Engineer: The target is the global nitrogen regulator NrpRI from Methanosarcina mazei: MMDPQIERKLIEIMRVIHESDKPIGARAIADELNNRGYDIGERAVRYHLRILDERGFTRKHGYAGRTLTDLGENEMNDALIGDRFGFVISRIEEMAFRTTYNPETDKGDVVVNISYFDKDDFETVIELISYTAHAGYMISPRVRIFEEDSLEMSLPPGKIGIATVCSVTFDGLLLKAGIPVEPAYGGILQIENKKPARFLDLISYSGTSIDPIKIFMNRTPTSVLEVLEKGEGKILANMRQINSSAYEMTGKILKKAEKVGLAGCITLGEIDEYLLGAPVETGKFGAAVVGGINGICALEETGIEIETNPISTMLDYQTMKEI

The starting binder is a nanobody: EVQLLESGGGLVQPGGSLRLSCAASGFTFSNYQMHWVRQAPGKGPEWVSGITFTGGYTWYADSVKGRFTISRDNSKNTLYLQMNSLRAEDTAVYYCAAKYNWKGPFDHRGQGTLVTVSS

The two are predicted to dock like this:
């Protein structure tokens, strides 16, 4: 469990590193923070630097110290501009609550991610997202395209927007049936012989102000293209925890969702057991769900420039068409 | 045994219309994106049109946009190409082609059907 004071110290350390024109060591960071009125020693700074390294926000340069990565620079700038941190769990809970989609009637709103790309890439984007969805590595084969003249979305000139279904839609379906869902981890999932094998990397949603999915998109490359070609590789996935009392009902709801194309839950765990190497609390079971943006990850692997807002908004599922 | 059998070709006047069909067998049709490719006499192959697994999205070469319409009926394992406002330069053997993987060459291609547009 991450102490909120640890999160604040991480941001302040990143600020000191950002303001340095060259790699900076833990002693120099501690000295600078103490000059700014903090009471922190070099050993405590080293502890926090290890966390930053693990998150991909800093890079070691041997004994010369650390610099911020591109991911670290972007996230530090966002934190400094904002008046307060946003917690991803609160957004997940809000969007899950706003989900009204009913698999029985095929009506209602789903949670979507929005991505933007150059209109000259349109055919490649459609083709590759279609392959990724068909292979089962997206939440749904339904997407929605927004062009420059869209009345629903303001787009920069020359850009097209695409909405893909977000995994939080499952949290919303379960919540509407009275089943609270706890988002536990975002992760990188190894695929072997077209089957989920194990989580290779995990970032807890608990106590973080930075979305694990954003961290993985910019730090740890996937190999979705290799999965599509060979059945081997790495995809984005996340893991939820659910109280064991809801085990049978969860299975029934997810099976109904699968019949209408919401088939992104690739594994349900056993009660009280780790799921694909991810920890699960006693009295609970895990659900592993593919990332809704794996098609976008595949496009980024080809070098196409795409900008993505995960967990962006709600859309009426009836306005989304199978790709 | 995999088969793609094109039909519906023939002789037509400029401005006329034809509808091509491609009957698929020996593989799971709905697991493939489908395409039309054409080859004019003495020239290399030219991609014409593509359609997603479900038919939800289609795309076309600039030379045929607005005149040709690709469609599929997965219940009948059949791909179609409606060709309107035909021009002499559309004269070619038309092949349907199936693609399982995003990368690489087409996995299956038919023997083709000849379309001749003659003034």
């Amino acid at each position: 469990m991450m102490d909120p004071q640890i999160e604040r110290k991480l941001i302040e350390i990143m600020r000191v590193i950002h303001e340095s024109d060259k790699p900076i060591g833990a002693r120099a960071i501690a000295d600078e923070l103490n000059n700014r009125g903090y009471d922190i020693g070099e050993r405590a700074v080293r502890y926090h630097l290890r966390i930053l390294d693990e998150r991909g926000f800093t890079r070691k340069h041997g004994y010369a110290g650390r610099t911020l990565t591109d991911l670290g620079e972007n996230e530090m700038n966002d934190a400094l501009i904002g008046d307060r941190f946003g917690f991803v769990i609160s957004r997940i809970e809000e969007m899950a609550f706003r989900t009204t989609y009913n698999p029985e009637t095929d009506k209602g709103d789903v949670v979507v991610n929005i991505s933007y790309f150059d209109k000259d890439d349109f055919e490649t984007v459609i083709e590759l997202i279609s392959y990724t969805a068909h292979a089962g590595y997206m939440i749904s084969p339904r997407v929605r395209i927004f062009e420059e003249d869209s009345l629903e979305m303001s787009l920069p000139p020359g850009k097209i927007g695409i909405a893909t279904v977000c995994s939080v839609t499952f949290d919303g379906l379960l919540l509407k049936a009275g089943i609270p869902v706890e988002p536990a981890y975002g992760g990188i999932l190894q695929i072997e012989n077209k089957k989920p094998a194990r989580f290779l990397d995990l970032i807890s949603y608990s106590g973080t102000s930075i979305d694990p999915i954003k961290i993985f998109m910019n730090r740890t490359p996937t190999s979705v293209l290799e999965v599509l070609e060979k059945g081997e590789g790495k995809i984005l996935a996340n893991m939820r925890q659910i109280n064991s009392s809801a085990y049978e009902m969860t299975g029934k709801i997810l099976k109904k969702a699968e019949k209408v194309g919401l088939a992104g839950c690739i594994t349900l765990g056993e009660i009280d057991e780790y799921l694909l190497g991810a920890p699960v609390e006693t009295g609970k079971f895990g659900a592993a769900v593919v990332g809704g943006i794996n098609g976008i990850c595949a496009l980024e692997e080809t070098g196409i420039e795409i900008e993505t807002n995960p967990i962006s908004t709600m859309l009426d599922y009836q306005t989304m068409k199978e790709i | 045994e995999v088969q793609l059998l094109e039909s519906g070709g023939g002789l037509v006047q400029p401005g006329g219309s034809l509808r091509l069909s491609c009957a698929a067998s020996g593989f799971t049709f709905s697991n493939y994106q489908m395409h039309w490719v054409r080859q004019a006499p003495g020239k290399g192959p030219e991609w014409v049109s593509g359609i997603t697994f479900t038919g939800g999205y289609t795309w076309y070469a600039d030379s045929v946009k607005g005149r040709f319409t690709i469609s599929r009926d997965n219940s009948k394992n059949t791909l179609y190409l409606q060709m309107n406002s035909l021009r002499a330069e559309d004269t070619a053997v038309y092949y349907c082609a199936a693609k399982y993987n995003w990368k690489g060459p087409f996995d299956h291609r038919g023997q083709g059907t000849l379309v001749t547009v003659s003034s």

Where does it sit?

Analyst: Every structure and binding outcome here is computed, and none is measured. The site centres on a target helix bearing Glu127, Ser130, Tyr131 and His134, beside a patch formed by Val143, Ile145 and the target's C-terminal tail. The binder's CDR1 and CDR3 meet the helix, while CDR2 spans helix and patch. Numbering is sequential along each chain, with no antibody scheme. Each design is compared with the best so far, the reference.

Engineer: Could tyrosine in place of Gln33 in CDR1 boost binding?

Analyst: No, predicted binding falls sharply. Gln33 hydrogen-bonds to the target's Ser130 and rests against Tyr131, whereas the tyrosine design has no reliable pose. The rigid ring may fit poorly against the helix.

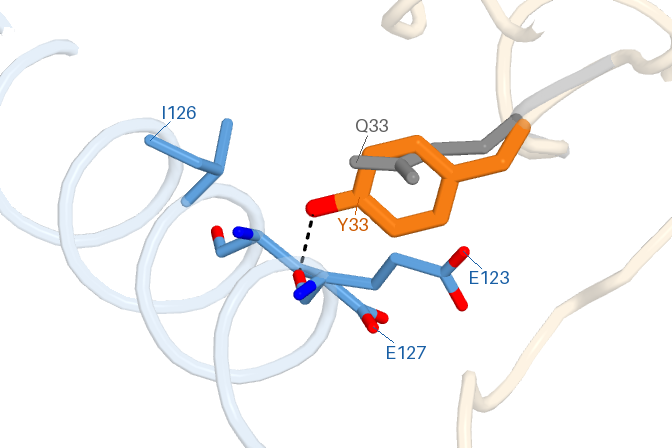
Tyrosine in place of Gln33 near target Glu123, Ile126 and Glu127, with the old binder overlaid on the new pose, the old side chain gray, the new orange and target residues blue. These views use one predicted model apiece and draw its polar contacts as dashes; the description keeps to bonds found in a majority of the models.

Engineer: True or false: methionine in place of Tyr57 in CDR2 would outperform the reference.

Analyst: False, it is predicted to do far worse. Tyr57 lies against the target's Ile126, Val143, Ile145, Glu322 and Ile323. With methionine, the binder's placement becomes uncertain, suggesting that this largely hydrophobic patch prefers a broad ring to a flexible chain.

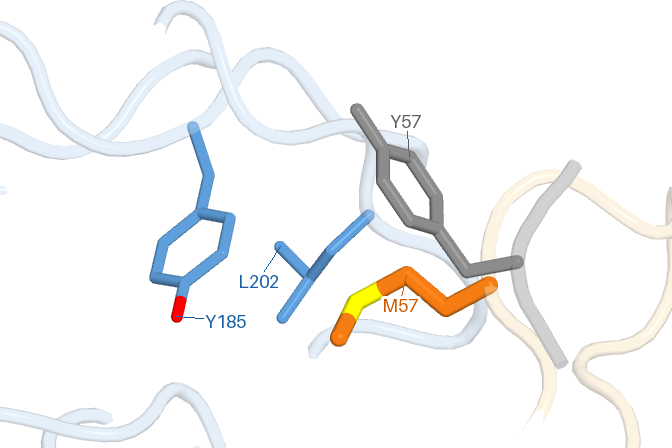
Methionine in place of Tyr57, with target Tyr185 and Leu202 and the old binder overlaid on the new pose.

Engineer: Explain what arginine in place of Gln33 does.

Analyst: It enhances predicted binding. The side chain trades the target's Ser130 and Tyr131 for Glu127, whose negative charge plausibly suits arginine. Among other shifts, the binder's Tyr57 gains a hydrogen bond to the target's Val143 backbone, while its Asn31 loses one to target His134. This design becomes the reference.

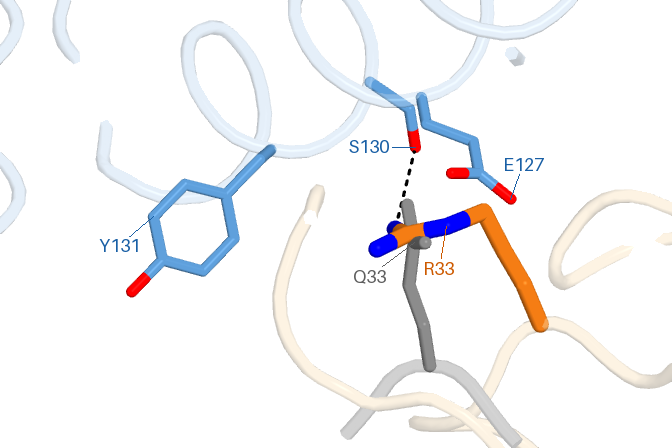
Arginine in place of Gln33, with target Glu127, Ser130 and Tyr131.

Engineer: Is the binder improved by valine in place of Lys99 in CDR3?

Analyst: It appears not; modelled binding is much weaker. Lys99 forms a salt bridge with the target's Glu127. Short, uncharged valine cannot do that, which may explain why no dependable pose emerges.

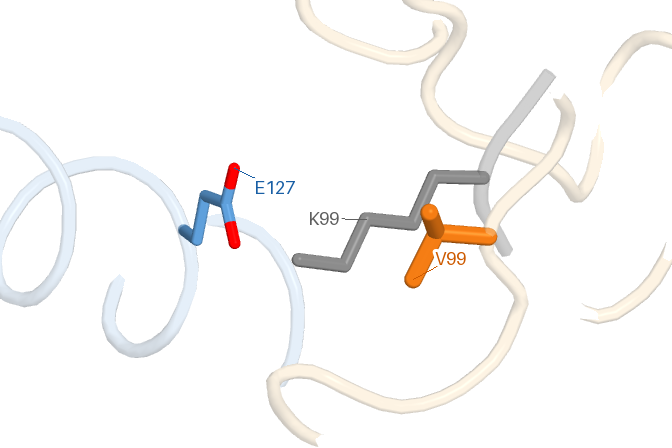
Valine in place of Lys99, with target Glu127.

Engineer: Tell me plainly whether phenylalanine in place of Asn101 in CDR3 helps or harms.

Analyst: It harms predicted binding. Asparagine touches the target's Tyr131; phenylalanine keeps that contact and also reaches Glu229. A greasy ring may be a poor neighbour for that carboxylate.

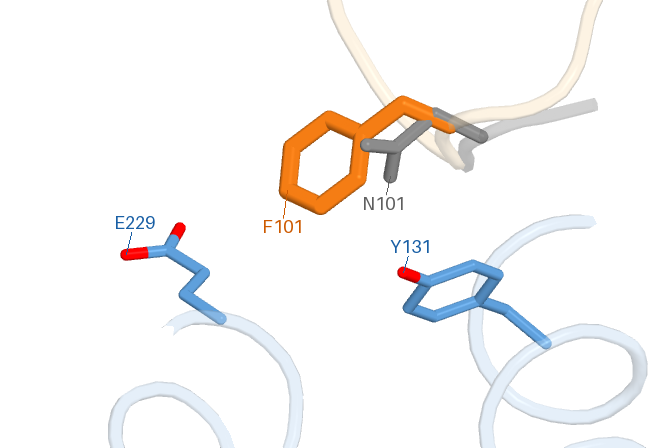
Phenylalanine in place of Asn101, with target Tyr131 and Glu229.

Engineer: Could arginine in place of Lys99 strengthen binding?

Analyst: Yes, it is expected to. The salt bridge to the target's Glu127 persists, though lysine's packing there goes, and the binder's Arg33 now rests against target Ser130. Arginine's broad charged group may pair with the acid at a better angle. The reference now carries both arginines.

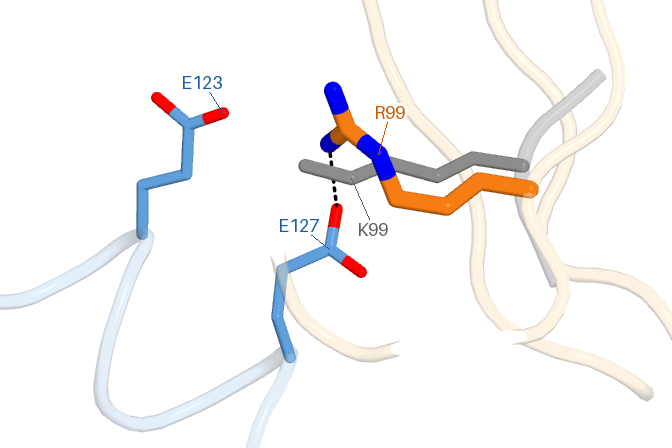
Arginine in place of Lys99, with target Glu123 and Glu127.

Engineer: True or false: lysine in place of Arg33, with valine in place of Thr52 in CDR2, would beat the reference.

Analyst: False, the prediction is far worse. Lysine keeps the salt bridge that Arg33 makes to target Glu127 in the reference, but loses its hydrogen bond and packing with Ser130. Valine touches the target's Ile323 as threonine does. Lysine's shorter reach or the missing threonine hydroxyl could matter, but the swaps cannot be judged separately.

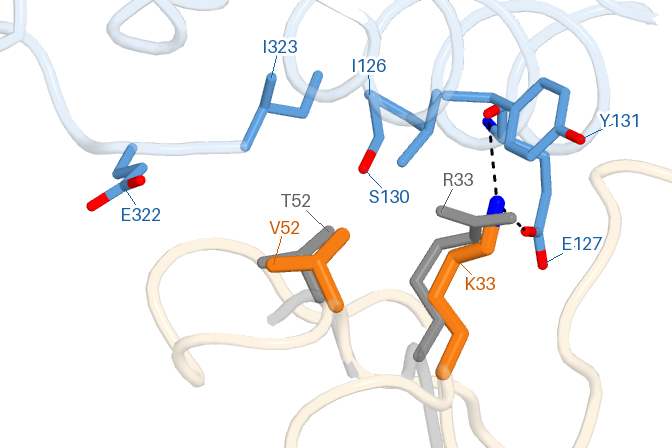
Lysine in place of Arg33 and valine in place of Thr52, with target residues including Glu127, Ser130 and Ile323.

Engineer: Explain the effect of isoleucine in place of Tyr57.

Analyst: It greatly impairs computed binding. On the target, isoleucine touches Ile126, Val143 and Ile323, but gives up Ile145, Lys321, Glu322 and the hydrogen bond to the Val143 backbone. Hydrophobicity alone seems insufficient without tyrosine's reach and hydroxyl.

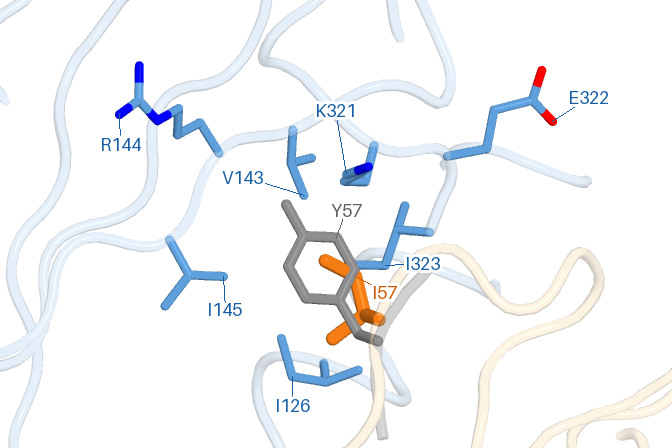
Isoleucine in place of Tyr57, with target residues including Ile126, Val143, Ile145 and Ile323.

Engineer: Is the binder improved by tyrosine in place of Phe53 in CDR2, together with glycine in place of Asn101?

Analyst: It appears so, by a large predicted margin. Tyr53 keeps phenylalanine's contact with the target's His134 and adds Ser130. Gly101 only grazes the target's Glu127 and Tyr131, where asparagine leans on Tyr131. The binder's Asn31 regains its hydrogen bond to target His134, while its Arg33 lets go of target Ser130. Better ring packing or a less strained CDR3 could be responsible, so neither swap gets sole credit. Both enter the reference.

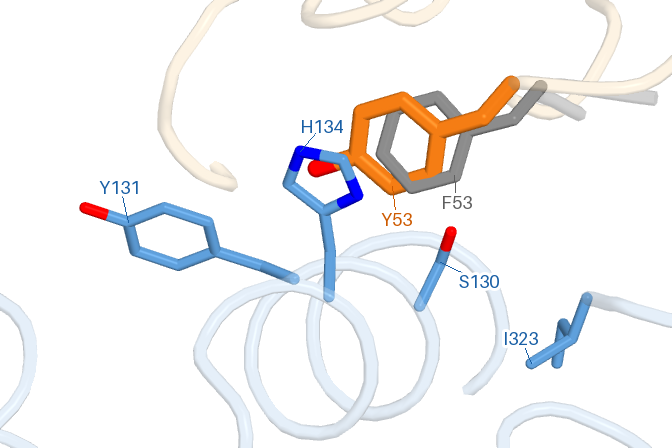
Tyrosine in place of Phe53, with target Ser130, Tyr131, His134 and Ile323.

Engineer: Plainly, does serine in place of His35 in CDR1, with asparagine in place of Gly101, help or harm?

Analyst: It harms predicted binding severely. His35 hydrogen-bonds to the target's Glu127, while serine makes no lasting contact, and the binder's Arg33 stops packing against that glutamate. Asn101 gains a hydrogen bond to target Tyr131. A looser hold on Glu127 is a plausible cause, though losing glycine may contribute.

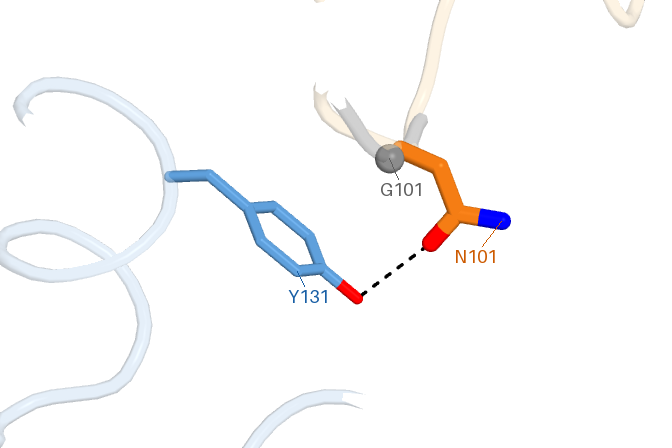
Asparagine in place of Gly101, with target Tyr131.

Engineer: Could tryptophan in place of Gly101 boost binding?

Analyst: No, predicted binding slips slightly. Tryptophan covers more of the target than glycine, reaching Tyr131, Leu228 and Glu229, but the binder's Trp102 loses its own contact with Tyr131. The new ring may gain surface at its neighbour's expense, and glycine stays.

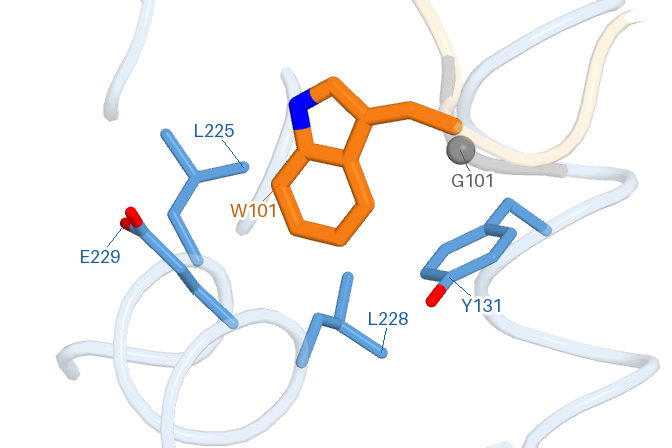
Tryptophan in place of Gly101, with target Tyr131, Leu225, Leu228 and Glu229.

Engineer: True or false: glutamate in place of Tyr57 would outperform the reference.

Analyst: False, it is expected to fall far behind. Tyrosine's packing and backbone hydrogen bond give way to a pose too uncertain to interpret. A negative charge probably suits neither the hydrophobic patch nor the target's nearby Glu322.

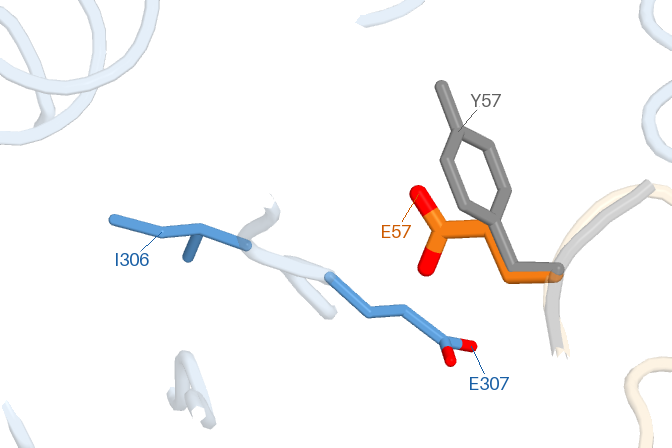
Glutamate in place of Tyr57, with target Ile306 and Glu307 and the old binder overlaid on the new pose.

Engineer: Explain what glutamine in place of Tyr53 does.

Analyst: It impairs modelled binding. Glutamine hydrogen-bonds to the target's Ser130 but loses the ring's packing there and on His134. The binder's Asn31 also loses its bond to His134, and its Trp59 comes off target Glu123 and Glu127. An aromatic ring here may help seat the surrounding residues.

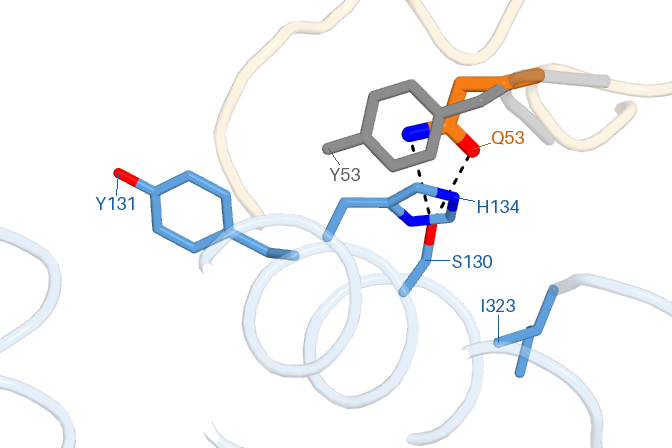
Glutamine in place of Tyr53, with target Ser130, Tyr131, His134 and Ile323.

Engineer: Is the binder improved by asparagine in place of both Arg99 and Gly101?

Analyst: It appears not; predicted binding worsens greatly. Asn99 hardly reaches the target's Glu127, so the salt bridge goes, as do the binder's His35 hydrogen bond and Arg33 packing with that residue. Asn101 again bonds to target Tyr131. The lost charge is a likely cause, in keeping with valine at 99, but this pair does not isolate it.

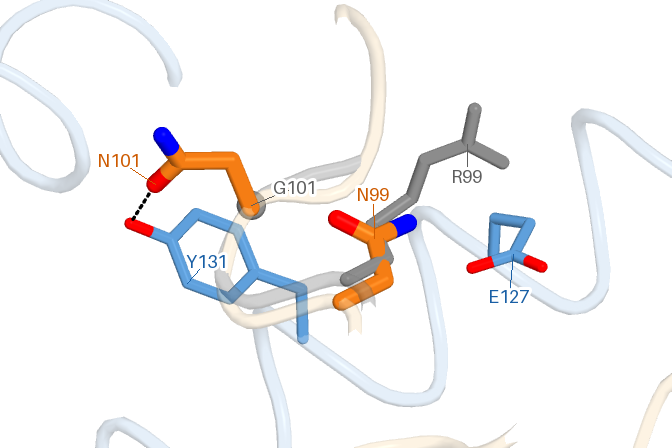
Asparagine in place of both Arg99 and Gly101, with target Glu127 and Tyr131.

Engineer: Which design comes out best overall?

Analyst: The one carrying Arg33, Tyr53, Arg99 and Gly101, which has a confidently modelled interface and far better predicted binding than the start: EVQLLESGGGLVQPGGSLRLSCAASGFTFSNYRMHWVRQAPGKGPEWVSGITYTGGYTWYADSVKGRFTISRDNSKNTLYLQMNSLRAEDTAVYYCAARYGWKGPFDHRGQGTLVTVSS

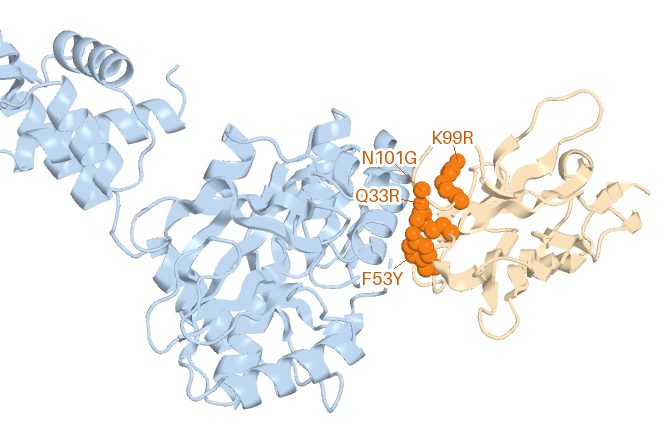
The whole final complex, with the target pale blue, the binder pale orange and side chains that differ from the start as orange spheres.

Engineer: So what does this target want from a binder?

Analyst: The predictions favor positive charge and hydrogen bonding around the target's Glu127, supplied by binder arginines at 33 and 99 alongside His35. They also favor tyrosine at binder position 57, covering the hydrophobic patch and bonding to its backbone, and an aromatic ring at 53 against target His134. The binder's Trp59 and Trp102 pack broadly along the helix, though no swap tests them.

At binder position 101, the favored design has glycine; tryptophan costs only a little, but extra contact there brings no predicted gain. The choices to avoid are short, neutral residues at 99, tyrosine at 33, glutamine at 53, and aliphatic or acidic replacements for Tyr57.